A surface that mixes exposed hydrocarbon, backbone polar groups and charges of both signs poses an awkward chemical problem: a binder has to cover the greasy parts without stranding the polar ones away from water. This site on the bacterial organic hydroperoxide resistance transcriptional regulator is such a surface, and an 80-residue minibinder faced it with its second and third helices. All structures and binding effects described here were computed, and none was measured.

Target sequence: MTEEVLQLSAQVCFPLYAASRKITQQYTKYLTPLDLTYPQYLVLLVLWEEGTLMVNAIGERLYLDSGTLTPLLKRMETKELLTRIRCKEDERVMWITLTEKGKQLEEKAKEIPLQLKETIPLSTQEFETLKTLTYKILNQEQITK

Starting binder: GEEDFTPAQRKMAAKIRAILEGKFPELKSTNQFEQFLFDFYENKGNSIQDPEERQIFEQVMDVLYQPLVDEFEKWLKANQ

Structure prediction before any mutation:
């Protein structure tokens, strides 16, 4: 092969993309009965852990900007999973808090991480290595804009 | 709503609607459409380099997001 750097097998970006899609697709069978999309589930994970947060704090936890989050959160409010409360003193601040319905979904969601882990063919050590490496990538500053 | 769009917003909205409504026949549930809509918004928003164009896109999507979900649900019921 004369152009090894352009061979698909030499790419790291593509297998990360493909694996992410494959794992996210596996969540669908567990999330559909709860009427959740994957990004809605991620927002709930953050709120179940931390309680009420500002929109930008949720974005920091999920690596999403507030512009991307706004319509997602508005949709989740329409689904009665959370409420959005604008700060009277600073209209740039929006607080997000779970409704009782959103809180109650936590009990139903407890089994999802365990069920998903059974479908991923990685040892415990390989799983921890993958998490470490992916967060290493996520926490580097992105220079290209 | 959409009735208050500027000409630039209206042109953007028409492009967005053409893309998203064109996917209606390929999707089988509201959950699938919501996932596609989020992915579309994130990917398109990240690809727009011009700050003014990105702001127009975000303003339009903020208005269209819920109506598009509602329209998909109506389409789905009519085509079951």
């Amino acid at each position: 092969m004369t152009e090894e750097v352009l061979q698909l097998s030499a790419q790291v970006c593509f297998p990360l993309y493909a694996a992410s899609r494959k794992i996210t697709q596996q969540y669908t069978k567990y999330l559909t009965p709860l009427d959740l999309t994957y990004p809605q589930y991620l927002v709930l994970l953050v709120l179940w852990e931390e309680g009420t947060l500002m929109v930008n704090a949720i974005g920091e936890r999920l690596y999403l900007d507030s512009g991307t989050l706004t319509p997602l959160l508005k949709r989740m409010e329409t689904k009665e999973l959370l409420t959005r409360i604008r700060c009277k003193e600073d209209e740039r601040v929006m607080w997000i808090t779970l409704t009782e319905k959103g809180k109650q979904l936590e009990e139903k969601a407890k089994e999802i991480p365990l069920q998903l882990k059974e479908t991923i063919p990685l040892s415990t050590q390989e799983f921890e290595t993958l998490k470490t490496l992916t967060y290493k990538i996520l926490n580097q500053e992105q220079i290209t804009k | 709503g959409e009735e208050d769009f500027t000409p630039a917003q209206r042109k953007m909205a028409a492009k967005i609607r053409a893309i998203l409504e064109g996917k209606f026949p390929e999707l089988k549930s509201t959950n699938q459409f919501e996932q596609f809509l989020f992915d579309f918004y994130e990917n398109k928003g990240n690809s727009i380099q011009d700050p003014e164009e990105r702001q127009i896109f975000e303003q339009v999507m903020d208005v269209l997001y819920q109506p598009l979900v509602d329209e998909f649900e109506k389409w789905l019921k009519a085509n079951q």

The first variant, Asn31Phe in the binder's second helix, was predicted to bind more weakly than the start. Asn31 had hydrogen-bonded to the backbone of target Leu36, which a phenyl ring cannot do. The variant could not be placed reliably on the target, so the ring's own contacts were unknown.

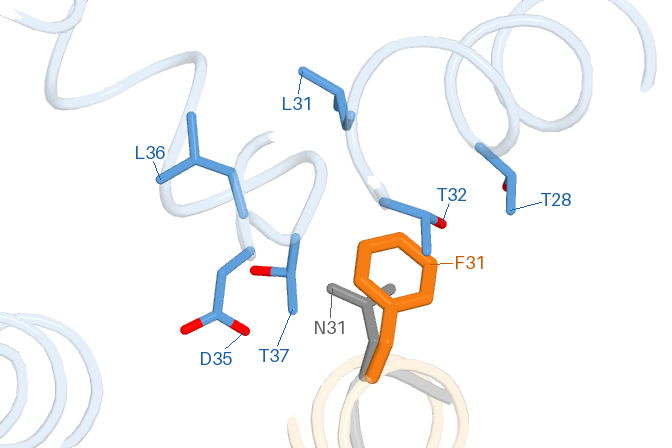
Asn31Phe, with the old side chain in gray, the new one in orange and target residues, including Thr32, Leu36 and Thr37, in blue. Dashes in these pictures mark polar contacts in a single prediction; only those that persist from model to model count as bonds in the text.

Asn31Ser also weakened predicted binding relative to the start. Serine is polar but shorter than asparagine and may have fallen short of the target's Leu36 backbone, though there was no dependable structure to confirm it.

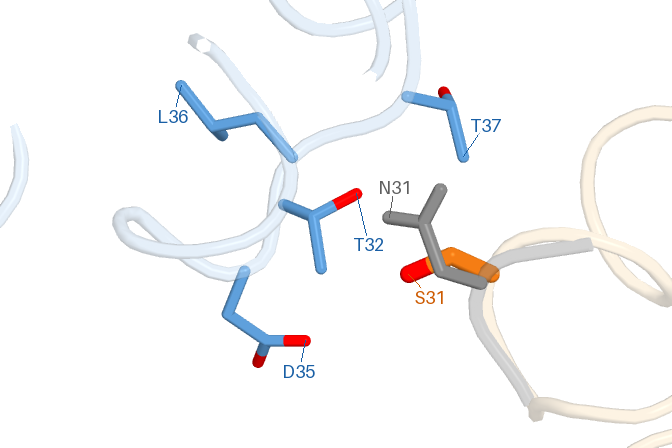
Asn31Ser beside target Thr32, Asp35, Leu36 and Thr37.

With Asn31Leu, the binder was predicted to bind far more tightly. Leucine gave up the backbone hydrogen bond and nestled against target Thr32, Asp35, Leu36 and Thr37, suggesting that this patch suited a medium-sized, branched hydrocarbon. Binder Gln35 also shifted its packing from target Pro39 to Thr37, and binder Val69 met target Arg75. This variant became the working design.

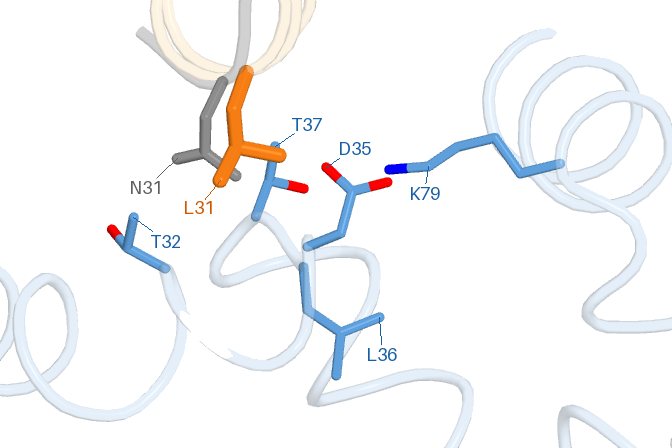
Asn31Leu among target Thr32, Asp35, Leu36, Thr37 and Lys79.

Pairing Gln35Lys with Asp62Pro gave a variant predicted to bind far more weakly than the working design. Binder Gln35 had hydrogen-bonded to the backbone of target Tyr38, while Asp62, in the third helix, had formed a salt bridge with target Lys74. Lysine lacks glutamine's amide, and proline both removes a charge and tends to disrupt helices. No trustworthy complex emerged, and either substitution could have been responsible.

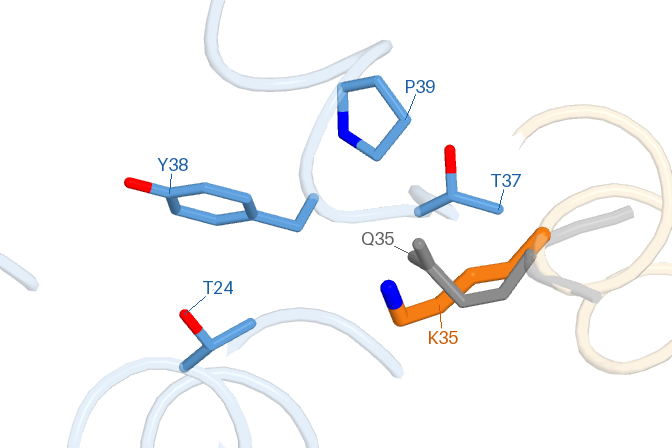
Gln35Lys laid onto the earlier design's pose, near target Thr37, Tyr38 and Pro39.

Phe38Ser caused a large drop in predicted binding. From the binder's second helix, Phe38 had reached target Pro39, Leu64, Thr68 and Leu72, a mostly nonpolar cluster. The variant's position on the target was uncertain, but a small hydroxyl side chain would probably leave that cluster uncovered.

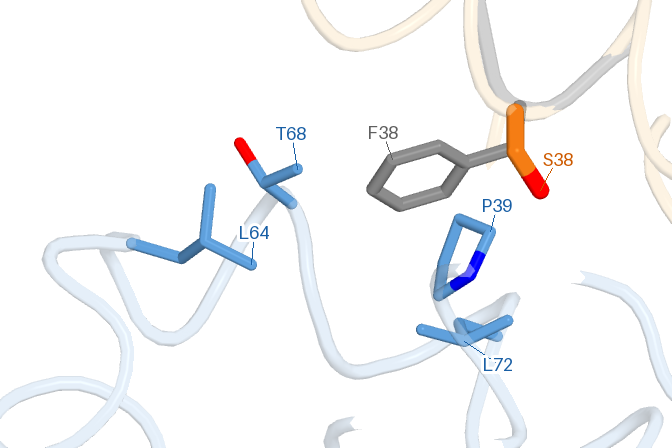
Phe38Ser facing target Pro39, Leu64, Thr68 and Leu72.

The double substitution Glu34Asp and Gln66Phe was likewise predicted to bind much more weakly. The shorter Asp34 kept the salt bridges to target Arg75 and Lys79 but lost the hydrogen bond to Gln40 and the packing against Lys79. Phe66 gave up a hydrogen bond to target Arg75 and lay against Lys74 and Thr78. Elsewhere, binder Val69 lost touch with Arg75, and binder Asp62 gained a backbone hydrogen bond with Lys74. The lost polar contacts may explain the decline, but the two substitutions' effects could not be separated.

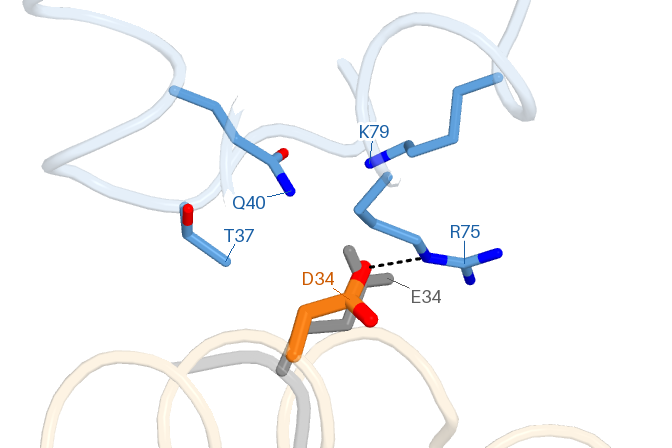
Glu34Asp with target Thr37, Gln40, Arg75 and Lys79.

Gln35Phe, made alone, left predicted binding far weaker. Glutamine had rested on target Thr37 while bonding to the Tyr38 backbone. No convincing arrangement was found for the variant, but a rigid ring without an amide plausibly could not do both jobs.

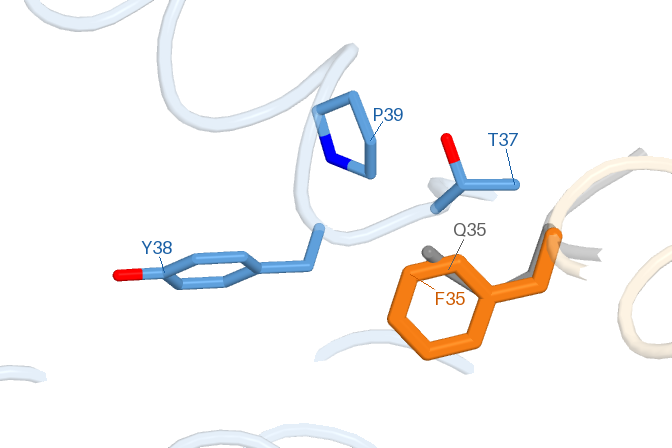
Gln35Phe next to target Thr37, Tyr38 and Pro39.

A variant carrying Glu58Tyr and Val69Ile, both in the third helix, was predicted to bind more tightly. Glu58 had held its negative charge close to target Asp65, whereas tyrosine hydrogen-bonded to that aspartate and lay against target Gly67. Ile69 touched target Arg75 as valine had, and binder Arg54 lost its salt bridge to Asp65. Relief of charge repulsion is an appealing explanation, although neither substitution was tested alone. Both joined Leu31 in the working design.

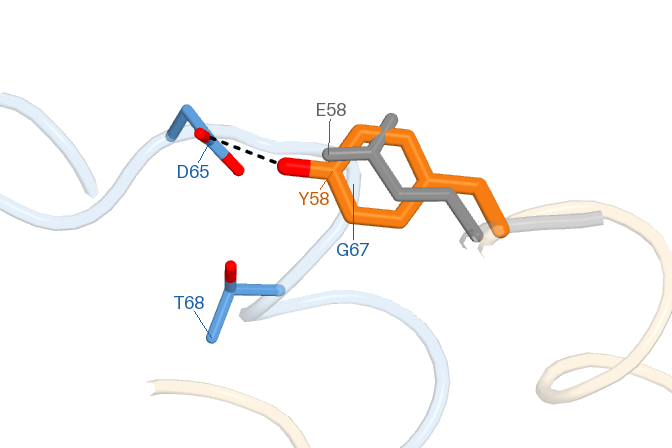
Glu58Tyr alongside target Asp65, Gly67 and Thr68.

Leu31Phe was predicted to bind far more weakly than this new working design. The ring kept contact with target Thr37 but exchanged Thr32, Asp35 and Leu36 for Thr28 and Tyr38. Binder Glu34 meanwhile picked up Thr37 and lost its salt bridge to target Lys79. Phenylalanine was apparently too bulky for the spot leucine had occupied, so hydrophobicity alone was not enough.

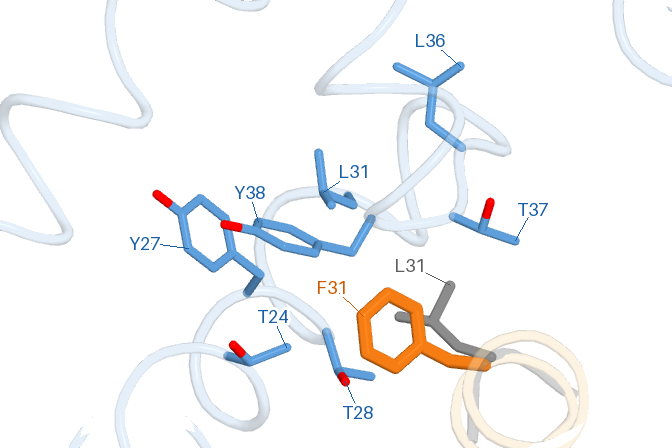
Leu31Phe, with the old binder laid onto the new pose, near target Thr28, Leu36, Thr37 and Tyr38.

Reversing a charge with Asp62Arg weakened predicted binding. The salt bridge to target Lys74 disappeared, and arginine only grazed target Gly67, Thr70 and Pro71. Such glancing contacts were probably poor compensation for a pair of opposite charges.

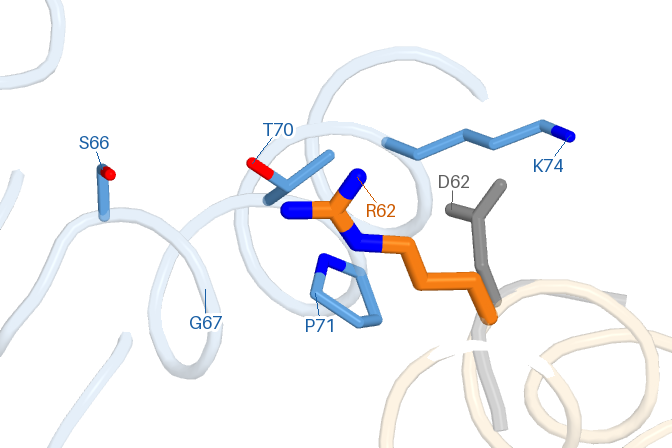
Asp62Arg near target Gly67, Thr70, Pro71 and Lys74.

Tyr41Val, in the second helix, produced a binder predicted to bind far more tightly. Tyrosine had hydrogen-bonded to the backbone of target Gly67 and covered Gly67, Thr68 and Pro71, while valine touched only Thr68. Binder Gln35 regained target Pro39, and binder Tyr58 lost its hydrogen bond to target Asp65. These contacts do not readily explain the gain; perhaps the smaller side chain let the helices settle more comfortably. Val41 was carried forward in the working design.

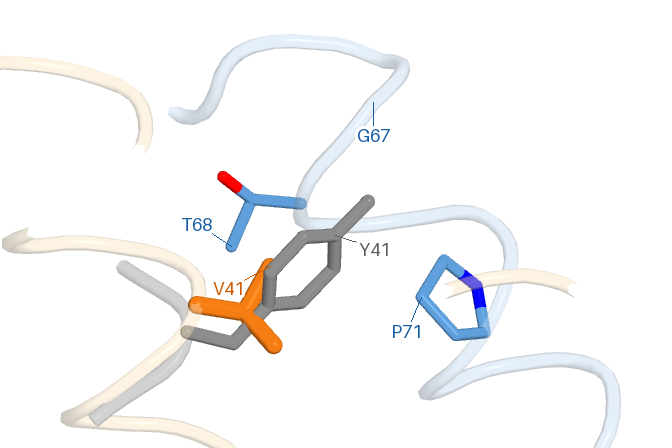
Tyr41Val opposite target Gly67, Thr68 and Pro71.

Tyr58Phe left predicted binding about the same. Either ring lay against target Asp65 and Gly67, and binder Arg54 recovered its salt bridge to Asp65. The tyrosine hydroxyl had already lost its hydrogen bond, which may be why removing it mattered little. The working design kept Tyr58.

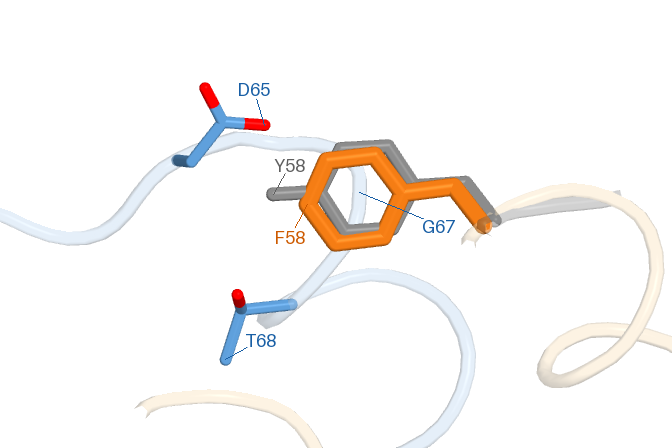
Tyr58Phe beside target Asp65, Gly67 and Thr68.

With Tyr65Arg in the third helix, the binder was predicted to bind much more weakly. Tyrosine had spread across target Pro71, Leu72 and Arg75, but arginine retained only Pro71. Losing the broad aromatic face was the likely cost, possibly compounded by placing a positive charge near Arg75.

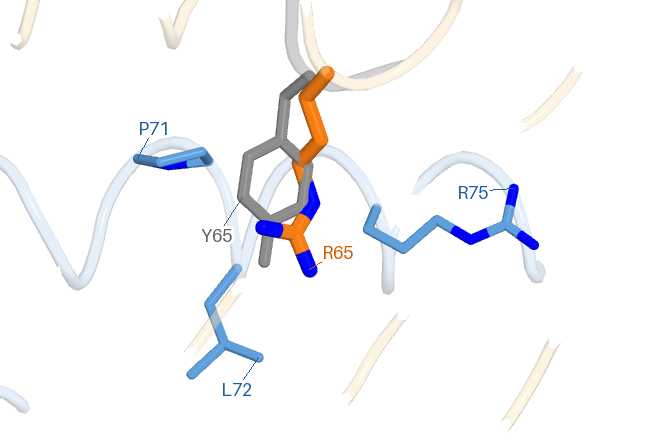
Tyr65Arg facing target Pro71, Leu72 and Arg75.

Glu42Leu made no appreciable difference to predicted binding. Both side chains leaned on target Thr68 from the second helix, suggesting that this contact did not depend on charge. Glu42 stayed.

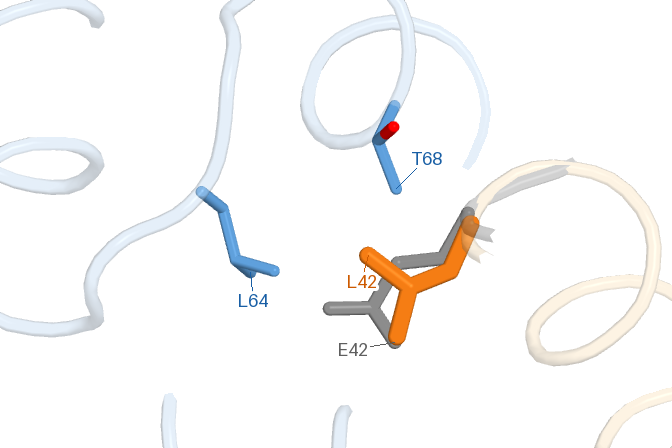
Glu42Leu with target Leu64 and Thr68.

The Glu52Asp variant was predicted to bind about as tightly as the working design and was not adopted. Neither acid at this third-helix position made lasting contact with the target, so shortening the side chain presumably had little to disturb.

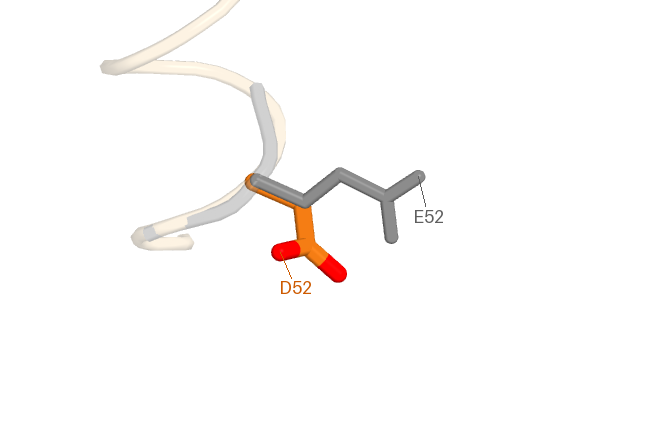
Glu52Asp, with no target residue close enough to be drawn.

Predicted binding was also essentially unchanged by Gln66Glu. Glutamine had hydrogen-bonded to target Arg75; glutamate formed a salt bridge with it, rested against it and bonded to its backbone. The cost of drawing a charge out of water may have offset the added attraction. Gln66 was retained.

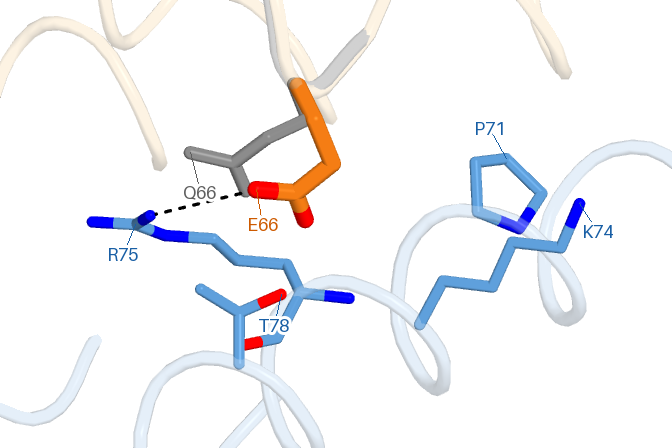
Gln66Glu near target Pro71, Lys74, Arg75 and Thr78.

The best design overall combined Asn31Leu, Tyr41Val, Glu58Tyr and Val69Ile. It was predicted to bind far more tightly than the start, with a confidently modelled interface.

Final binder: GEEDFTPAQRKMAAKIRAILEGKFPELKSTLQFEQFLFDFVENKGNSIQDPEERQIFYQVMDVLYQPLIDEFEKWLKANQ

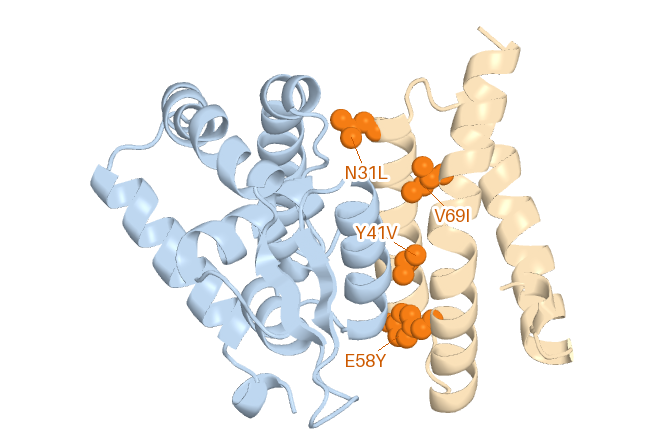
The whole final complex, with the target in pale blue, the binder in pale orange and side chains that differ from the start as orange spheres.

For this target, the predictions favored nonpolar side chains of well-matched size. On the binder, that meant leucine at 31 against target Thr32 and the Asp35 to Thr37 loop, phenylalanine at 38 over target Pro39, Leu64, Thr68 and Leu72, and tyrosine at 65 across target Pro71, Leu72 and Arg75. Position 41 did much better with compact valine than with tyrosine. Either tyrosine or phenylalanine served at 58, beside target Asp65, although the advantage over glutamate was seen only together with Ile69.

Around that core, the predictions favored keeping glutamine at binder position 35 for the target's Tyr38 backbone and an acid at 62 for target Lys74. Binder Glu34, reaching target Gln40, Arg75 and Lys79, and a polar residue at 66 also appeared worth keeping, though the evidence against replacing them came from a joint change. Positions 42 and 52 tolerated the substitutions tried. The choices to avoid were phenylalanine at 31 or 35, serine at 31 or 38, and arginine at 62 or 65, where the binder faced the target's positively charged helix.